Mutating a minibinder against a putative NADH-flavin reductase

The surface this binder covers is made mostly of loops, with short pieces of helix and strand among them. It is rich in arginine, lysine, serine and threonine, with a nonpolar patch formed by phenylalanine, leucine and proline. It belongs to the target, a putative NADH-flavin reductase from Marinococcus.

Target sequence: MKIALFGGTGRTGSQFASMADAAGHELKMLVRSPEKADSLPASAEKIHGDALDQAKMRKTLQGADAVVSALGTDKQNVLSSFTPLLLKEMNDLSITRLITVGTAGILQSRTEPHLYRFESSESKRRSTTAAEDHKAAYEYIKETSYCWTVVCPTFLPDGENTASWRYETDYLPENGTRISTGNTADFLMHVLENHSQFCKKRIGVCE

Starting minibinder, 70 residues long: QEPISPELDAALISAFMKRFGMTKEEAEDFIDYMEYGDSDHSFEYPSAEEFAEYESDYKSEVARWRARNQ

Folding the sequences together gives this model.
Amino acid sequence: MKIALFGGTGRTGSQFASMADAAGHELKMLVRSPEKADSLPASAEKIHGDALDQAKMRKTLQGADAVVSALGTDKQNVLSSFTPLLLKEMNDLSITRLITVGTAGILQSRTEPHLYRFESSESKRRSTTAAEDHKAAYEYIKETSYCWTVVCPTFLPDGENTASWRYETDYLPENGTRISTGNTADFLMHVLENHSQFCKKRIGVCE
Amino acid sequence: QEPISPELDAALISAFMKRFGMTKEEAEDFIDYMEYGDSDHSFEYPSAEEFAEYESDYKSEVARWRARNQ
């Protein structure tokens, strides 16, 4: 299928790009830094621009069957700015399949079910700013009629794919403490290839 | 919900400083890197047990962080 990929130069996004290319998917990627593009699949079309550049975003989306975003947050609320623009452009282009990477902080708390994990006693964060940006993005997405999936890893060290993951809808699975970037990318591929099973779901993923 | 206590935060910063030979500023920059770098995850402070169990993961992340600053 044709995939519009955002955040494809990141640790998770680059492993997903390699897996999707190897599986025979056609990639179109928005890439901010031309020097990082050399590590990406040669067959992938690269569009150079910032994630908030609406014209470049639309060019990246044109003709896509599905959208995958592995964008991380920044200190300037990039996800809360990016997401409403993305959803608008997807609507204008009649694209309804969306997979994003969130964070375990925006899963439902097991101990305080009316709260996000990052708002509850489960979370041990120095700052809530990153989780708040992820929350804002999720809150835009969940209000759509799209086949959307928000994949929420916990501690995400760099590592290879060993096809070792487990998941749960809305919650971080019991005793979930980590997942590698490679295993997270493998789970994104699994969601992409089985997306009807994951429509309108926020998914906690761990090893 | 409130972030972790200032006392716990200072203790965890000190642990990273001692374990990896970081200045305070370096430890704070590493935590920011874990939260905002090329990663799409947010950082949660590990328990002492988690830190010991996943020490090699933290060593790899420190090495990646140092390589970016060169």

No binding is measured here; every structure and outcome is a computed prediction.

At the start, the binder's N-terminal segment, first helix and long central loop gather around the target's basic run of K124, R125 and R126. Its second helix reaches target K75, and its third lies across target F155, P157, T177 and R178. Each candidate adds several mutations to the running best, initially this design, and they are carried forward only if it improves. Because mutations arrive together, explanations of their separate roles are inferences.

The first candidate changes Y to D at position 36, Y to E at position 45 and Y to F at position 58. Binding-wise, it is predicted to be impaired. Beforehand, binder Y36 rests against target T73, D74, K75 and A130, Y45 against target R126, and Y58 against target F155. The variant cannot be placed reliably, so its contacts offer no explanation, though trading two loop rings for acids may remove useful surface.

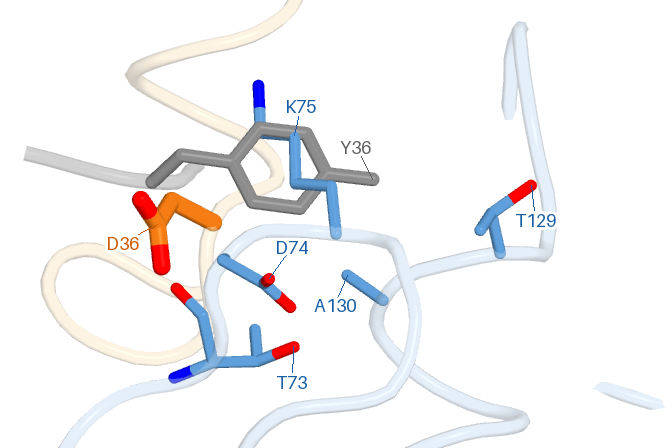
Y to D at position 36, with the old side chain gray, the new one orange, and target residues including T73, K75 and A130 blue. These views use one predicted model apiece and draw its polar contacts as dashes; the description keeps to bonds found in a majority of the models.

The next candidate has Y to N at position 36, E to D at position 44 and Y to F at position 45. Relative to the running best, it is modelled as a roughly equivalent binder. Its N36 keeps the hydrogen bond to the backbone of target A130. The shorter D44 gives up salt bridges with target R117 and R125 for one with target K124, while F45 makes no lasting contact. New contacts elsewhere, such as binder I31 against target R126, may offset the losses. The starting design stays.

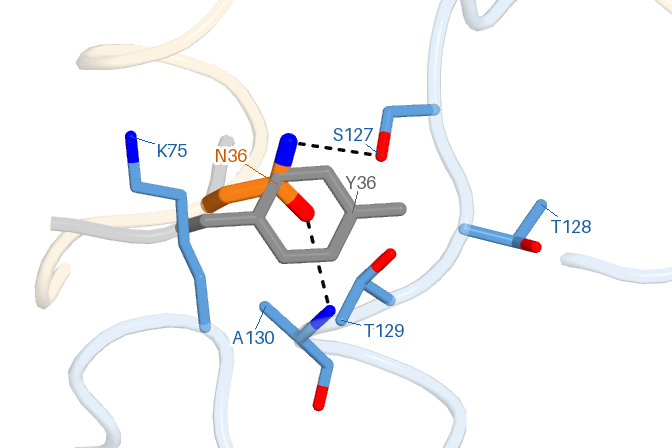
Y to N at position 36 near target K75 and S127 to A130, with the old binder laid onto the new pose.

Now take E to Q at position 35, Y to I at position 45 and Y to N at position 54. The predicted interaction benefits greatly. Binder I45 preserves the backbone hydrogen bond with target K124, but lies against target K124 and R125 instead of R126, which binder I31 now touches. Lysine and arginine have long hydrocarbon stems, and a branched nonpolar side chain plausibly suits them. In the third helix, N54 retains the tyrosine's hydrogen bond to target T177 and its contact with target R178. Q35, in the second helix, only grazes the target. This candidate becomes the running best.

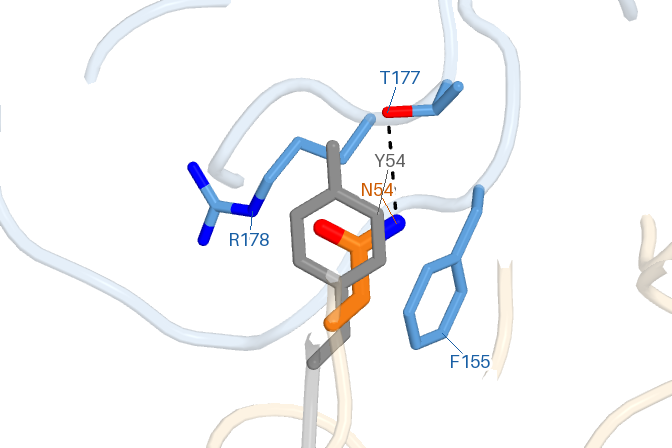
Y to N at position 54, beside target F155, T177 and R178.

Onto it go P to L at position 3, E to D at position 28 and D to P at position 38. With these, the binder is expected to grip the target about the same. Its L3 reaches target S127, where proline had no stable contact, and D28 turns a glancing approach to target R126 into a salt bridge. P38 stays peripheral. Binder D32, however, loses its salt bridge with target K75, so gains and losses may cancel. The mutations are not kept.

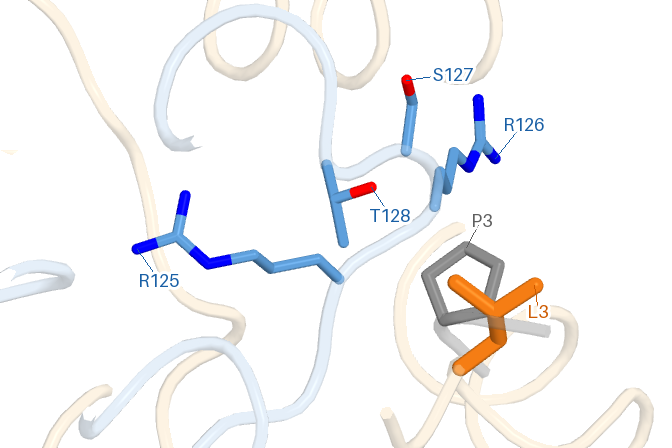
P to L at position 3, alongside target R125 to T128.

Another candidate combines I to V at position 31, H to R at position 41 and E to R at position 53. The computed verdict is neutral for binding. The smaller V31 draws away from target R126, R41 gives up the histidine's close fit against target V101 and L156, and position 53 remains at the fringe. Those contacts seem to matter little in this setting, and the running best is unchanged.

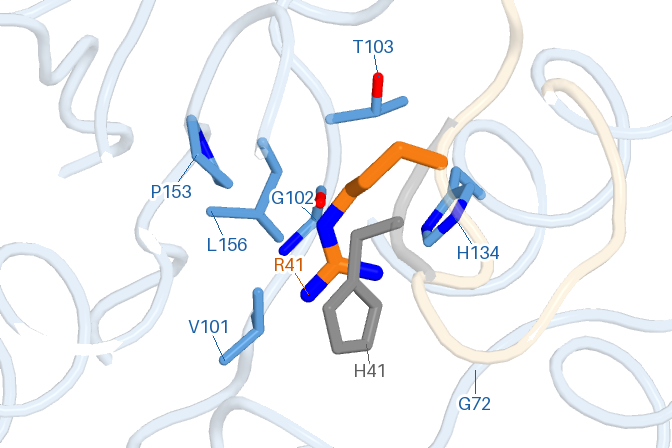
H to R at position 41, among target residues including V101, H134 and L156.

Consider P to K at position 3, E to D at position 44 and D to F at position 57. Compared with the running best, this binder shows a large loss of predicted affinity. Although K3 gains hydrogen bonds to the target's backbone, D44 loses the salt bridge with target R117. F57 still covers target F155 and P157 but cannot pair with target R178 as aspartate does. Binder I45 also loses its snug fit. The added contacts apparently cannot make up for these losses.

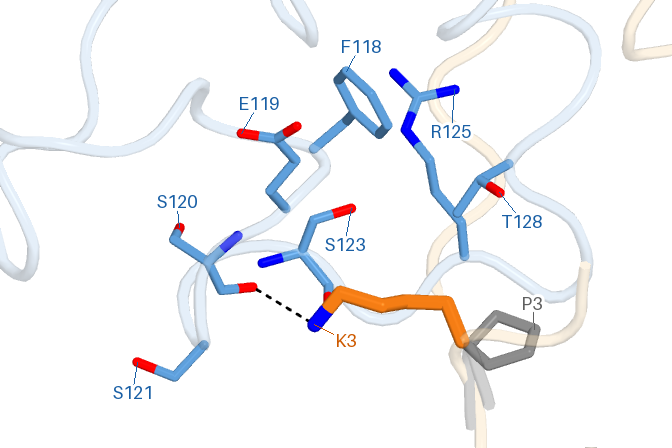
P to K at position 3, near target E119, S120, S123, R125 and T128.

Next come I to D at position 4, E to Y at position 28 and D to E at position 38. In the model, binding is impaired. Binder I4 lies against target K124 and R126, whereas D4 finds no stable partner despite its complementary charge. Y28 only brushes target R126, and E38 has no lasting contact. The pose shifts, and binder D9 loses its salt bridge with target R126. A basic surface may need nonpolar contact as well as acids.

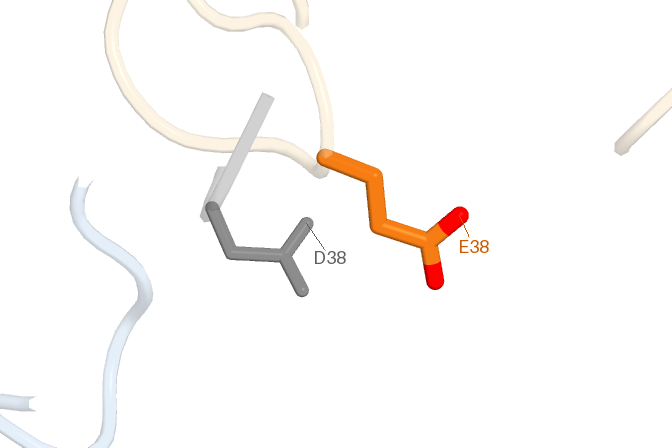
D to E at position 38, with the old binder laid onto the new pose and no target residue near enough to draw.

In the central loop, a candidate changes Y to R at position 36, H to G at position 41 and I to Y at position 45. This makes a poorer predicted binder than the running best. R36 loses the tyrosine's contacts with target D74, S127 and A130, and is left against the like-charged target K75. G41 bonds to target R125 through its backbone but has no side chain for target V101 and L156. Y45 returns to target R126 and binder I31 loses its place there, undoing the earlier rearrangement.

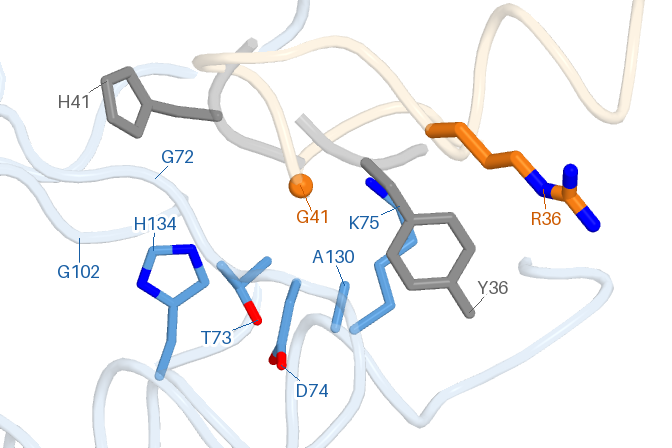
H to G at position 41 and Y to R at position 36, with target residues including K75, G102, A130 and H134.

The following candidate carries P to V at position 3, Y to N at position 36 and E to D at position 44. The modelled interaction suffers badly. V3 hardly reaches the target, N36 keeps only target K75, and binder G37 loses its backbone hydrogen bond with target T73. Yet D44 forms salt bridges with target R117 and R125, and both N36 and D44 appeared in an earlier neutral candidate. The contacts do not explain so large a drop.

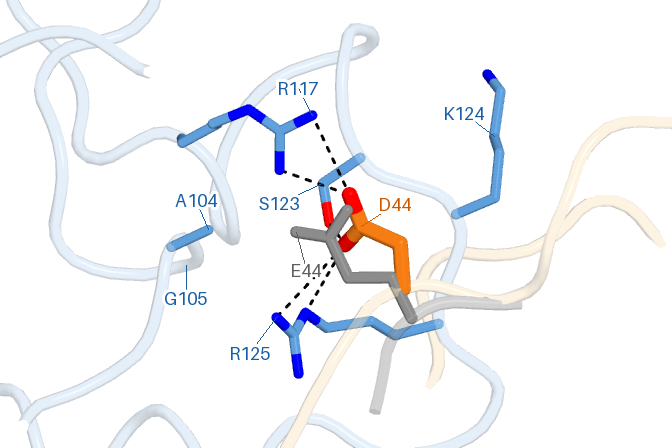
E to D at position 44, near target R117 and S123 to R125.

Now try Y to E at position 36, D to Y at position 40 and S to N at position 42. With these, the binder is predicted to grip the target worse. Y40 replaces a marginal aspartate and settles among target T73, T103, A130 and H134, while N42 bonds to target T103 and the backbone of target P153 and T154. But E36 touches only target K75, and binder D32, G37 and H41 all lose contacts. Fitting a large ring here may disturb the rest of the loop.

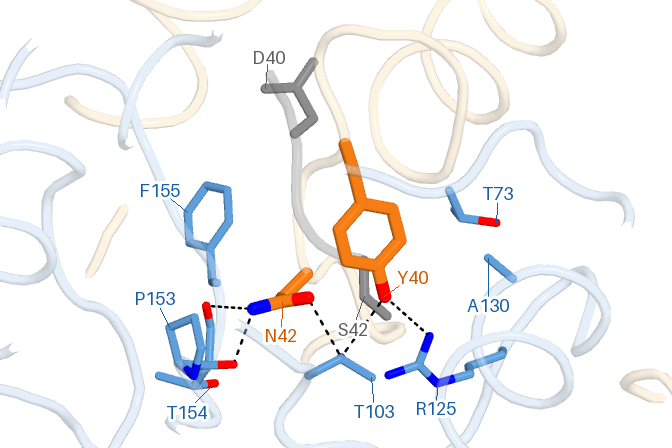
D to Y at position 40 and S to N at position 42, with target residues including T73, T103, R125 and P153.

Another candidate has E to A at position 2, L to E at position 8 and S to N at position 42. The computed verdict is stabilizing for binding. In the first helix, L8 only skims target K124, whereas E8 forms a salt bridge with it, a plausible source of the gain. N42 adds a hydrogen bond to target T103, which serine merely touches in the running best. A2 makes no lasting contact, but binder I4 regains a backbone hydrogen bond with target R125. All three mutations are carried forward.

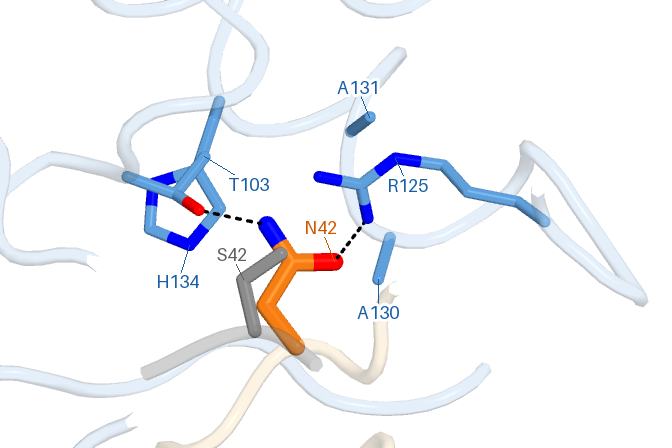
S to N at position 42, near target T103, R125 and H134.

To this design are added P to L at position 3, Y to E at position 36 and E to Q at position 53. Compared with the running best, the binder shows a gain in predicted affinity. E36 leaves the tyrosine's contacts with target T73 and D74 and forms hydrogen bonds with target S127 and the backbone of target T129 and A130. Carboxylates are good acceptors for hydroxyls and backbone amides. L3 meets target S127, binder A2 pairs with the backbone of target R125, and Q53 stays peripheral. Both L3 and E36 appeared earlier without a gain, so their value may depend on their neighbors. This becomes the running best.

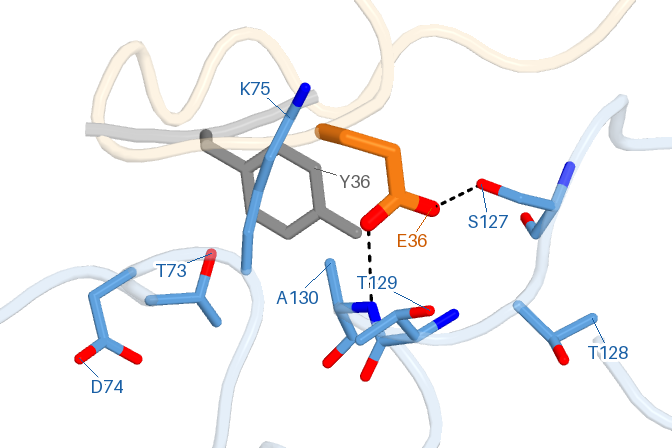
Y to E at position 36, with target T73 to K75 and S127 to A130.

The next candidate changes E to D at position 8, E to S at position 44 and R to H at position 64. Binding-wise, it is predicted to be severely impaired. Each side chain is shorter, and each loses its charge pairing: position 8 with target K124, position 44 with target R117 and R125, and position 64, in the third helix, with target D158. D8 keeps its charge yet scarcely meets the lysine, suggesting that reach matters too.

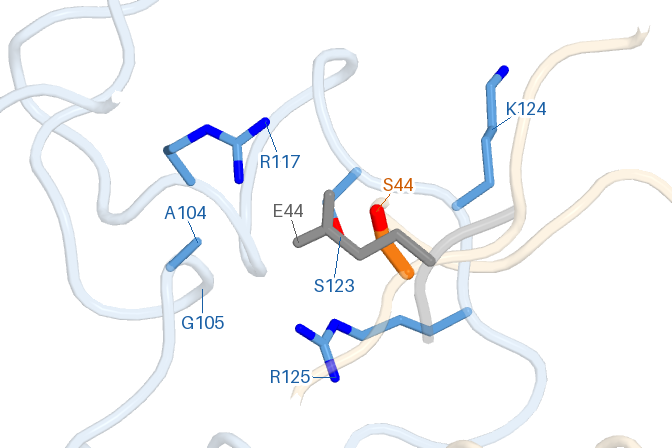
E to S at position 44, beside target R117 and S123 to R125.

Take instead A to P at position 2, D to A at position 40 and H to G at position 41. Relative to the running best, these make a poorer binder in the model. P2 still touches target E119 but loses the backbone hydrogen bond with target R125, perhaps because proline is rigid and lacks an amide hydrogen. A40 and G41 find new partners but abandon target R11, and the backbone bond from position 41 to target L156 disappears. Glycine's flexibility may let the loop settle less favorably.

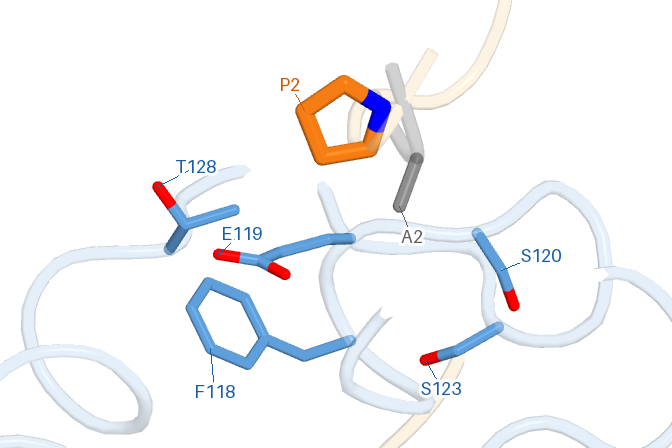
A to P at position 2, near target F118 to S120, S123 and T128.

A further candidate has Q to E at position 35, I to Y at position 45 and N to Q at position 54. The predicted interaction suffers greatly. E35 loses the glutamine's hydrogen bonds to the backbone of target R126 and S127, possibly because a carboxylate cannot donate them as an amide can. Y45 again spreads onto target R126 as binder I31 loses contact there. The longer Q54 keeps a bond to the backbone of target T177 but loses its side chain, along with target R178.

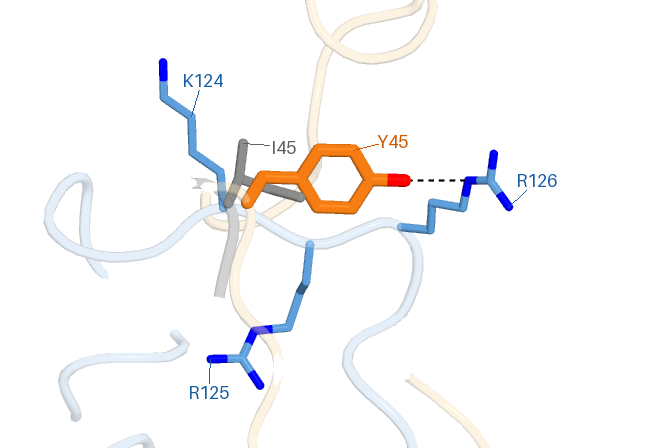
I to Y at position 45, against target K124, R125 and R126.

The overall best design is therefore the twelfth candidate, predicted to bind far better than the start. Its new residues are A2, L3, E8, Q35, E36, N42, I45, Q53 and N54.

Final sequence: QALISPEEDAALISAFMKRFGMTKEEAEDFIDYMQEGDSDHNFEIPSAEEFAQNESDYKSEVARWRARNQ

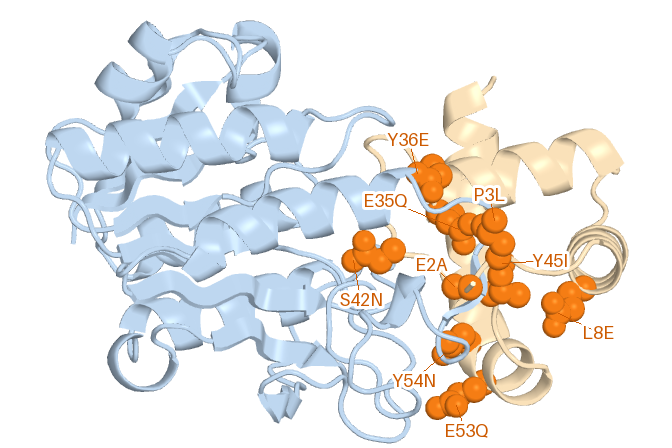
The whole final complex, with the target pale blue, the binder pale orange and the changed side chains as orange spheres.

The predictions favor a binder that meets the target's K124 to R126 stretch with charge, nonpolar surface and backbone hydrogen bonds together. Binder E8, D9 and E44 supply the acids, with E44 also reaching target R117. Isoleucines at positions 4, 31 and 45 supply the nonpolar contact, and positions 2, 4 and 45 pair with the target's backbone. The neighboring target surface suits hydrogen-bonding side chains: amides at binder positions 35, 42 and 54, and glutamate at 36 when it can reach target S127 to A130. Binder M34, F43 and Y58 cover target F155, while binder D32, D57 and R64 pair with target K75, R178 and D158, respectively.

With the caution that no mutation is tested alone, the predictions disfavor tyrosine at binder position 45, aspartate at 4, arginine at 36, glycine at 41, proline at 2 and loss of the charge pairs at 8, 57 or 64. Shortening E44 is also risky, since it is tolerated in one candidate but otherwise accompanies large predicted losses.